User: The target is the transcriptional regulator CtsR from Halanaerobiales.

Target sequence: MSSLSDQIEKYLSKKISEYQGKVKIKRNQLAENFDCAPSQINYVLNTRFTVEKGYVVESQRGGGGFIKIIKVTLNSETEVIQKVINKLDNAINQREAKGIIKRLYENSLISKREFHLMKRAVDRNVLETSLPERDYLRGRILKNMLEVIFKVN

Starting minibinder: SDVAYEILRELMKKGRKVDSGELKLNEEEYRKLLKSFFVLFKLILEEIEAEEGDEDDDEAFFNSEDFDGLIEYLKVRRKYKEYLEANQ

Computed backbone of the complex, before any changes:
Amino acid sequence: MSSLSDQIEKYLSKKISEYQGKVKIKRNQLAENFDCAPSQINYVLNTRFTVEKGYVVESQRGGGGFIKIIKVTLNSETEVIQKVINKLDNAINQREAKGIIKRLYENSLISKREFHLMKRAVDRNVLETSLPERDYLRGRILKNMLEVIFKVN
Amino acid sequence: SDVAYEILRELMKKGRKVDSGELKLNEEEYRKLLKSFFVLFKLILEEIEAEEGDEDDDEAFFNSEDFDGLIEYLKVRRKYKEYLEANQ
């Protein structure tokens, strides 16, 4: 005989599968359907639908007490890292680039030697082109360096 | 969403404890922590893409809480590699 927690989990898992990984359910209605306290619903959500299993649970009180459960499909780490790097603007000025490099160094993600080499590589005195082309060149250089740093660390 | 960032902040706190040595993890705990970071980044990036379309996101990503989270993730990942090497 399955526990109440197991029954709630099974129901929610089925609904998530039916709705392509995303379900929105009123907490009170779910509690009524299983004749249980809302705390039991919360227990199931906190123990069975955890982030490391690929679930993110949101409670939306302003929307009438809805519970939103999202099943996140896991892509390769490489794809996620590339998306992060792509958030960097294509044109990057010297101050922005050196700021990013300094922050990597302060967090021990690059060595002192790498820090000095990278700062030189993005310096306007090394990138002898006119604006705006210089900022676009600097952006390409920085993004390529970040691909290595984020993947090997 | 606000919930995703609340979770990210909790993961970052845990990551800092791992980095400092205050919290010791076994291999399974490392994998769960790293997987949690990864899931959260994917969700956050997908929500930003879905919401904005043409939004001018004034806050540069590399000055954002998302980037803070990435930094902590990379530090935990480095610690995990060190753990694996030490326990070969």

Advisor: Every verdict on binding here is computed from predicted structures, and nothing is measured.

User: True or false: relative to the starting binder, K81E would favor binding.

Advisor: False; it is predicted to disfavor binding strongly. Binder K81, on helix 4, hydrogen-bonds to the backbone of target V152 and N153. Glutamate cannot donate those bonds and may be repelled by the target's C-terminus. The variant has no reliable placement on the target, and K81 stays.

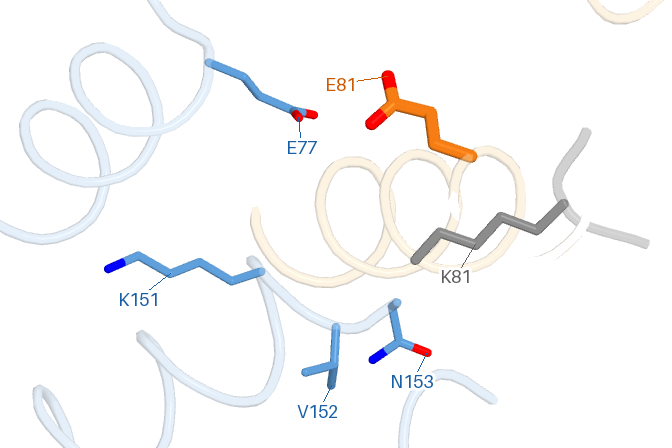
K81E overlaid on the earlier pose near target V152 and N153, with the old side chain gray, the new one orange and target residues blue. Dashes in these pictures mark polar contacts in a single prediction; only those that persist from model to model count as bonds in the text.

User: Is binding lost with K75R?

Advisor: Yes, predicted binding declines, so K75 stays. This binder lysine hydrogen-bonds to target N107. Arginine keeps the charge, but its broader tip may fit less well. The variant's pose is too uncertain to confirm that.

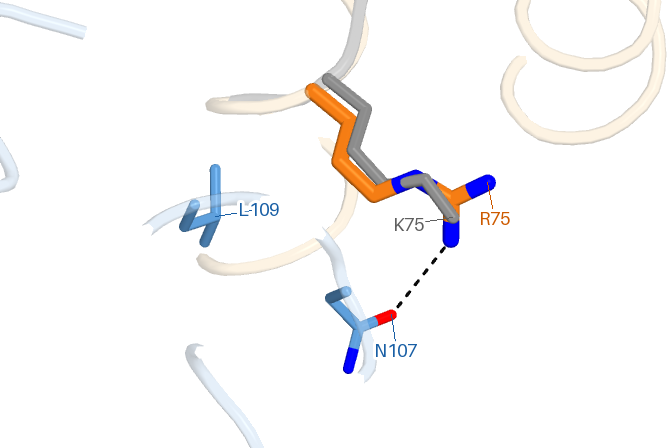
K75R beside target N107 and L109.

User: Is D58I bad news for binding?

Advisor: No, good news: predicted binding rises, and D58I joins the running best. On binder helix 3, D58 has no lasting partner, whereas isoleucine rests against target N90 and I92, probably suiting that partly nonpolar patch. Elsewhere, binder F38 gains target I81 and binder E49 pairs with target K83, while contacts with target N75 and S76 disappear.

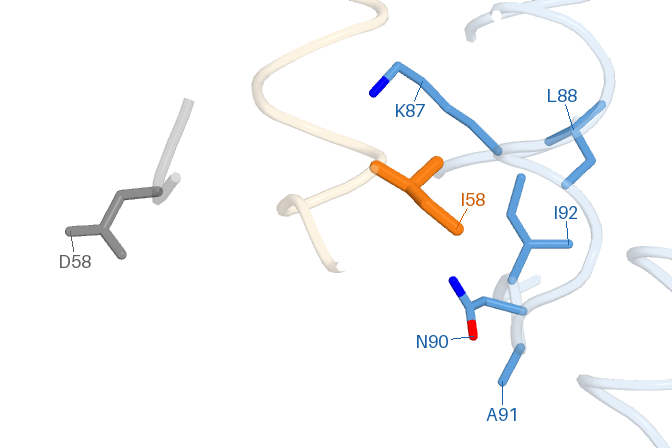
D58I near target N90 and I92, with the old binder overlaid on the new pose.

User: Is this binder improved by L40Y?

Advisor: It appears not; modelled binding worsens, and L40 stays. This helix 2 leucine touches target V51, while tyrosine finds no consistent contact, and binder F38 loses target I81. The larger ring may disturb how the helix sits.

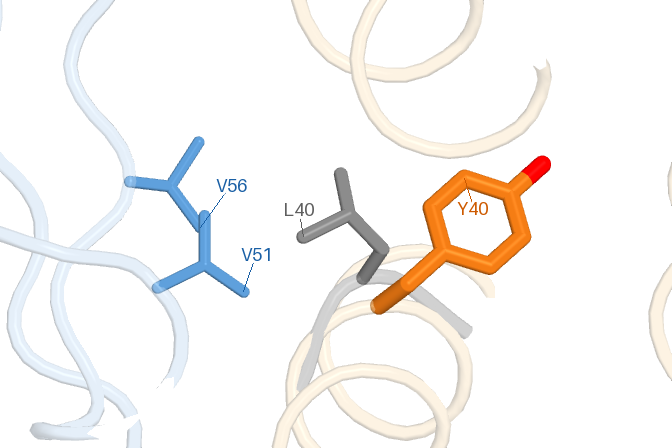
L40Y near target V51 and V56.

User: True or false: relative to the running best, D56Q would favor binding.

Advisor: False; predicted binding falls sharply, so D56 stays. From a binder loop, it forms a salt bridge with target K87. Neutral glutamine cannot supply that charge pairing, which may be why no dependable pose emerges.

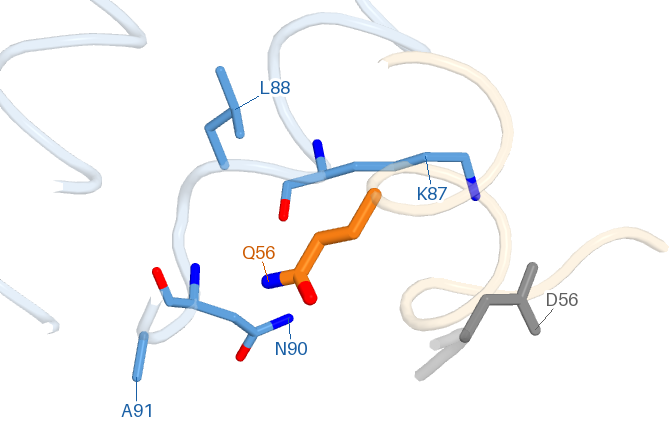
D56Q overlaid on the earlier pose near target K87 and N90.

User: Is binding lost with F62H?

Advisor: Yes, computed binding declines steeply, and the replacement is dropped. Binder F62 lies against target L88 and I100, and its backbone hydrogen-bonds to target R103. Smaller, more polar histidine probably covers those hydrophobic residues poorly, though its own contacts remain unresolved.

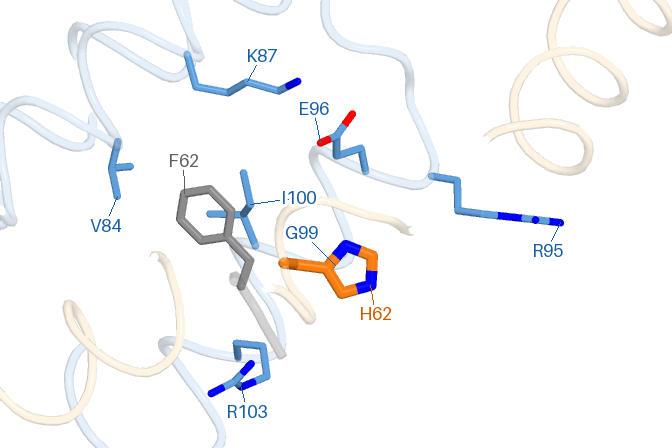
F62H among target V84, K87, I100 and R103.

User: Real talk, is F61Y bad news for binding?

Advisor: Yes, predicted binding suffers badly, so F61 stays. Its ring, on binder helix 3, sits against target V84 and K87. Tyrosine adds only a hydroxyl, yet the complex becomes uncertain, suggesting little room or no partner for a polar group there.

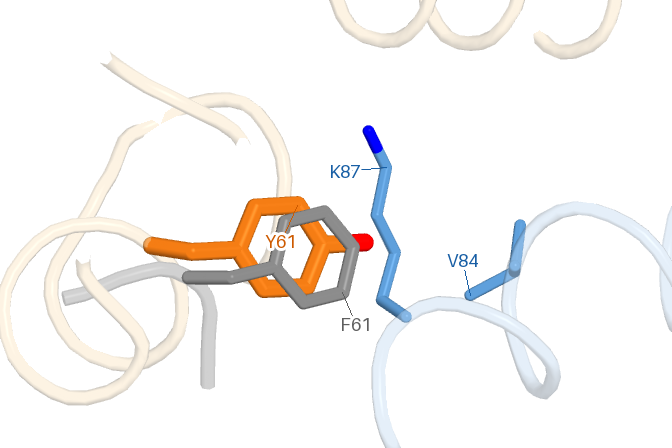
F61Y beside target V84 and K87.

User: Is the binder improved by D68Q?

Advisor: It appears not; predicted binding is far worse, and D68 stays. The replacement removes a salt bridge from binder helix 4 to target R103 and leaves no trustworthy pose. As at binder position 56, the negative charge seems important.

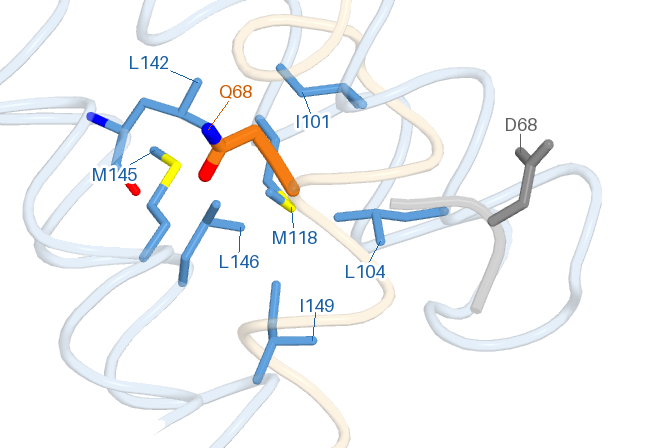
D68Q overlaid on the earlier pose, with target residues including I101, L104 and M145.

User: True or false: F62G/D68T would favor binding.

Advisor: False; the pair is expected to disfavor binding heavily, and neither is kept. Binder G62 retains the backbone hydrogen bond to target R103 but has no side chain to cover target L88 and I100. Binder T68 offers R103 a hydrogen bond in place of the salt bridge. The pose shifts, and a new salt bridge between binder D66 and target K87 does not rescue it. Either replacement could be responsible, since both positions also fare badly when changed alone.

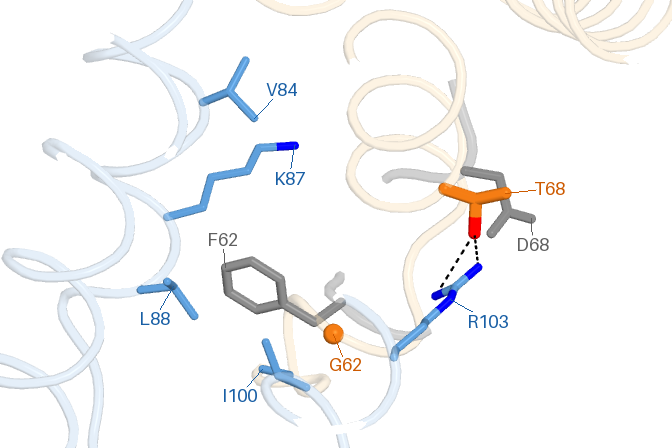
F62G/D68T near target L88, I100 and R103.

User: Is binding lost with L70F?

Advisor: No, the prediction is a gain, and L70F joins the running best. Binder L70, on helix 4, touches target V84 and F150. Phenylalanine keeps both and reaches target I81, plausibly filling this hydrophobic space more fully. Binder F62 also picks up target K87.

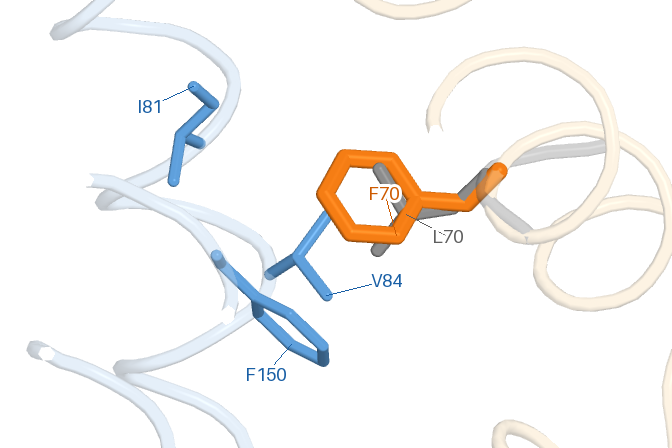
L70F among target I81, V84 and F150.

User: Is A4Y/F38Q bad news for binding?

Advisor: No, modelled binding rises, and both replacements carry forward. On binder helix 1, tyrosine reaches target V56, where alanine makes no steady contact. On helix 2, glutamine gives up the ring's packing against target V80 and I81, keeps target L74 and hydrogen-bonds to the backbone of target E77. Binder F70 meanwhile trades target F150 for V80. The new packing, the hydrogen bond or both could explain the gain.

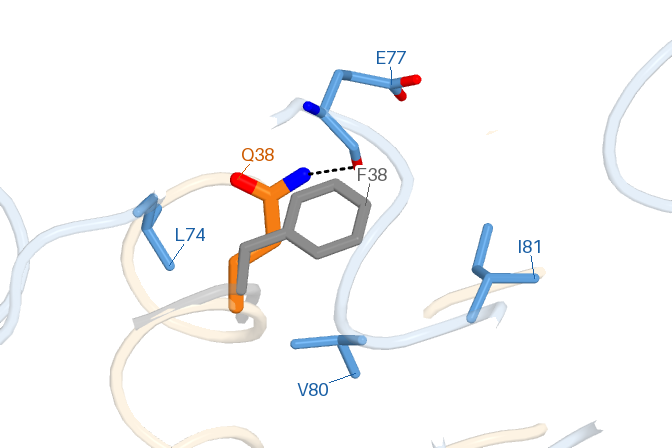
F38Q beside target L74, E77, V80 and I81.

User: Is this binder improved by L40I?

Advisor: It appears not; predicted binding hardly changes, so L40 stays. In the running best, it no longer has a regular target contact, and isoleucine only grazes target V56. A similarly sized side chain seems tolerated at this edge, unlike the earlier tyrosine.

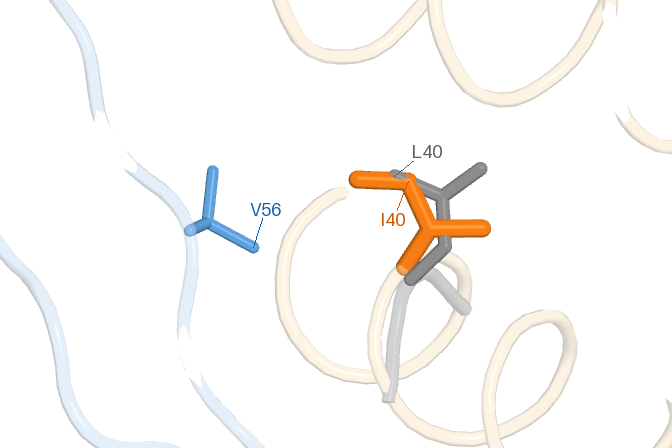
L40I near target V56.

User: True or false: relative to the running best, F67W/F70M would favor binding.

Advisor: False; computed binding is about the same, and neither is adopted. Binder F67 leans on target R103, whereas tryptophan contacts target V84 and L104. At binder position 70, methionine keeps target V84 but loses V80 and I81. Binder F62 also loses its backbone bond to target R103. Gains and losses may cancel, but this round cannot separate them.

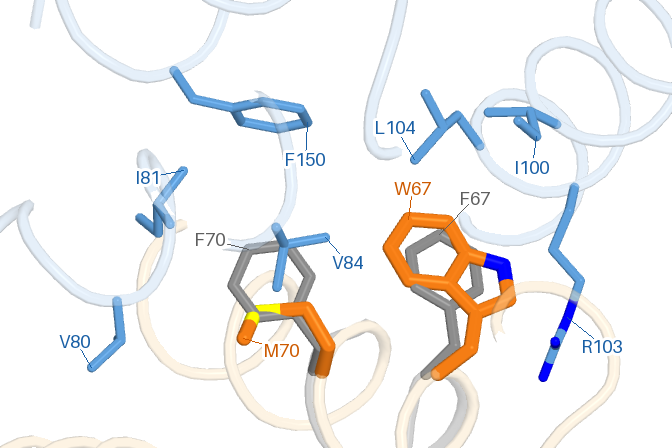
F67W/F70M among target V80, I81, V84, R103 and L104.

User: Is binding lost with R77I?

Advisor: No, it is predicted to be roughly preserved, and the running best keeps R77. This binder arginine forms a salt bridge with target E77, touches target I81 and hydrogen-bonds to the backbone of target F150. Isoleucine merely brushes I81. The contacts do not explain why losing so much costs so little.

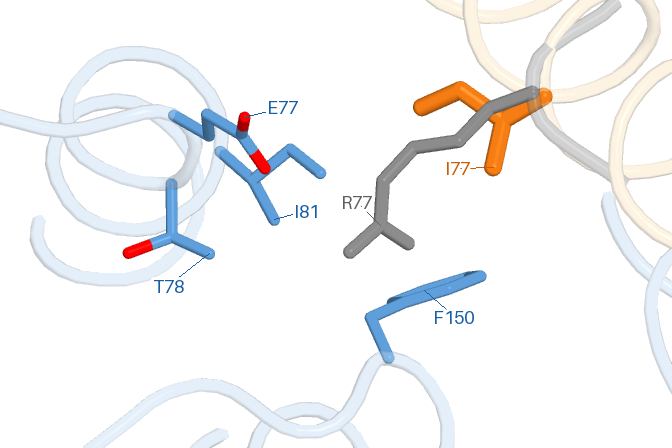
R77I near target E77, I81 and F150.

User: Is Y73V/K75T bad news for binding?

Advisor: Yes, predicted binding suffers, and both are dropped. Binder Y73 touches target I81, which valine does not reach. Binder T75 loses lysine's hydrogen bond to target N107 and only skims N107 and L109. The salt bridge from binder R77 to target E77 also goes. Shorter side chains probably loosen helix 4's hold, though neither replacement can be blamed alone.

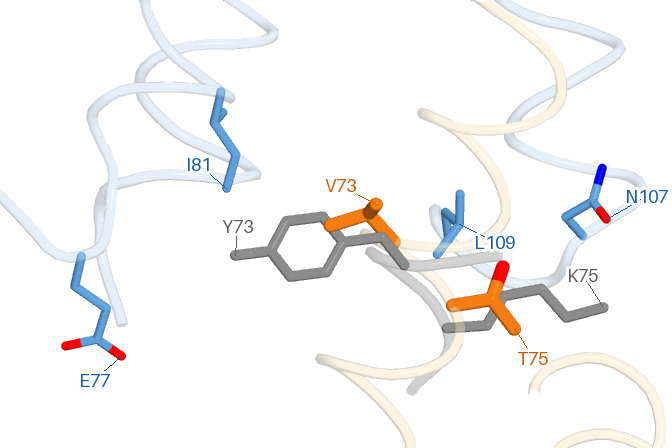
Y73V/K75T near target E77, I81, N107 and L109.

User: Which design ranks highest, and what does this target want?

Advisor: The best is A4Y/F38Q/D58I/L70F, predicted to bind far better than the start, with a confidently modelled interface.

Its sequence: SDVYYEILRELMKKGRKVDSGELKLNEEEYRKLLKSFQVLFKLILEEIEAEEGDEDDIEAFFNSEDFDGFIEYLKVRRKYKEYLEANQ

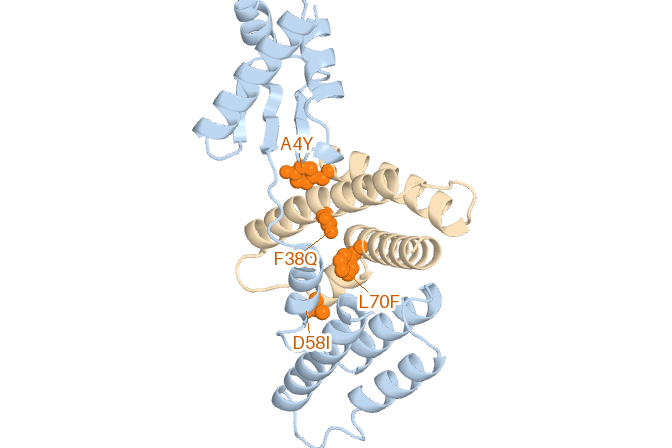
The final complex, with the target pale blue, the binder pale orange and side chains that differ from the start as orange spheres.

The predictions favor hydrophobic binder side chains over the target surface from V80 to I100: phenylalanines at 61, 62 and 70, and isoleucine at 58. They also favor acidic binder residues at 56 and 68, facing target K87 and R103, and lysines at 75 and 81, reaching target N107 and the C-terminal backbone. Binder Y4 and Q38 are favored as a pair, against target V56 and the L74 to E77 stretch.

The binder tolerates L40I, R77I and F67W/F70M without predicted benefit. The predictions argue against making binder position 61 or 62 more polar, neutralizing 56 or 68, reversing the charge at 81, placing tyrosine at 40 or arginine at 75, and shortening 73 and 75 together.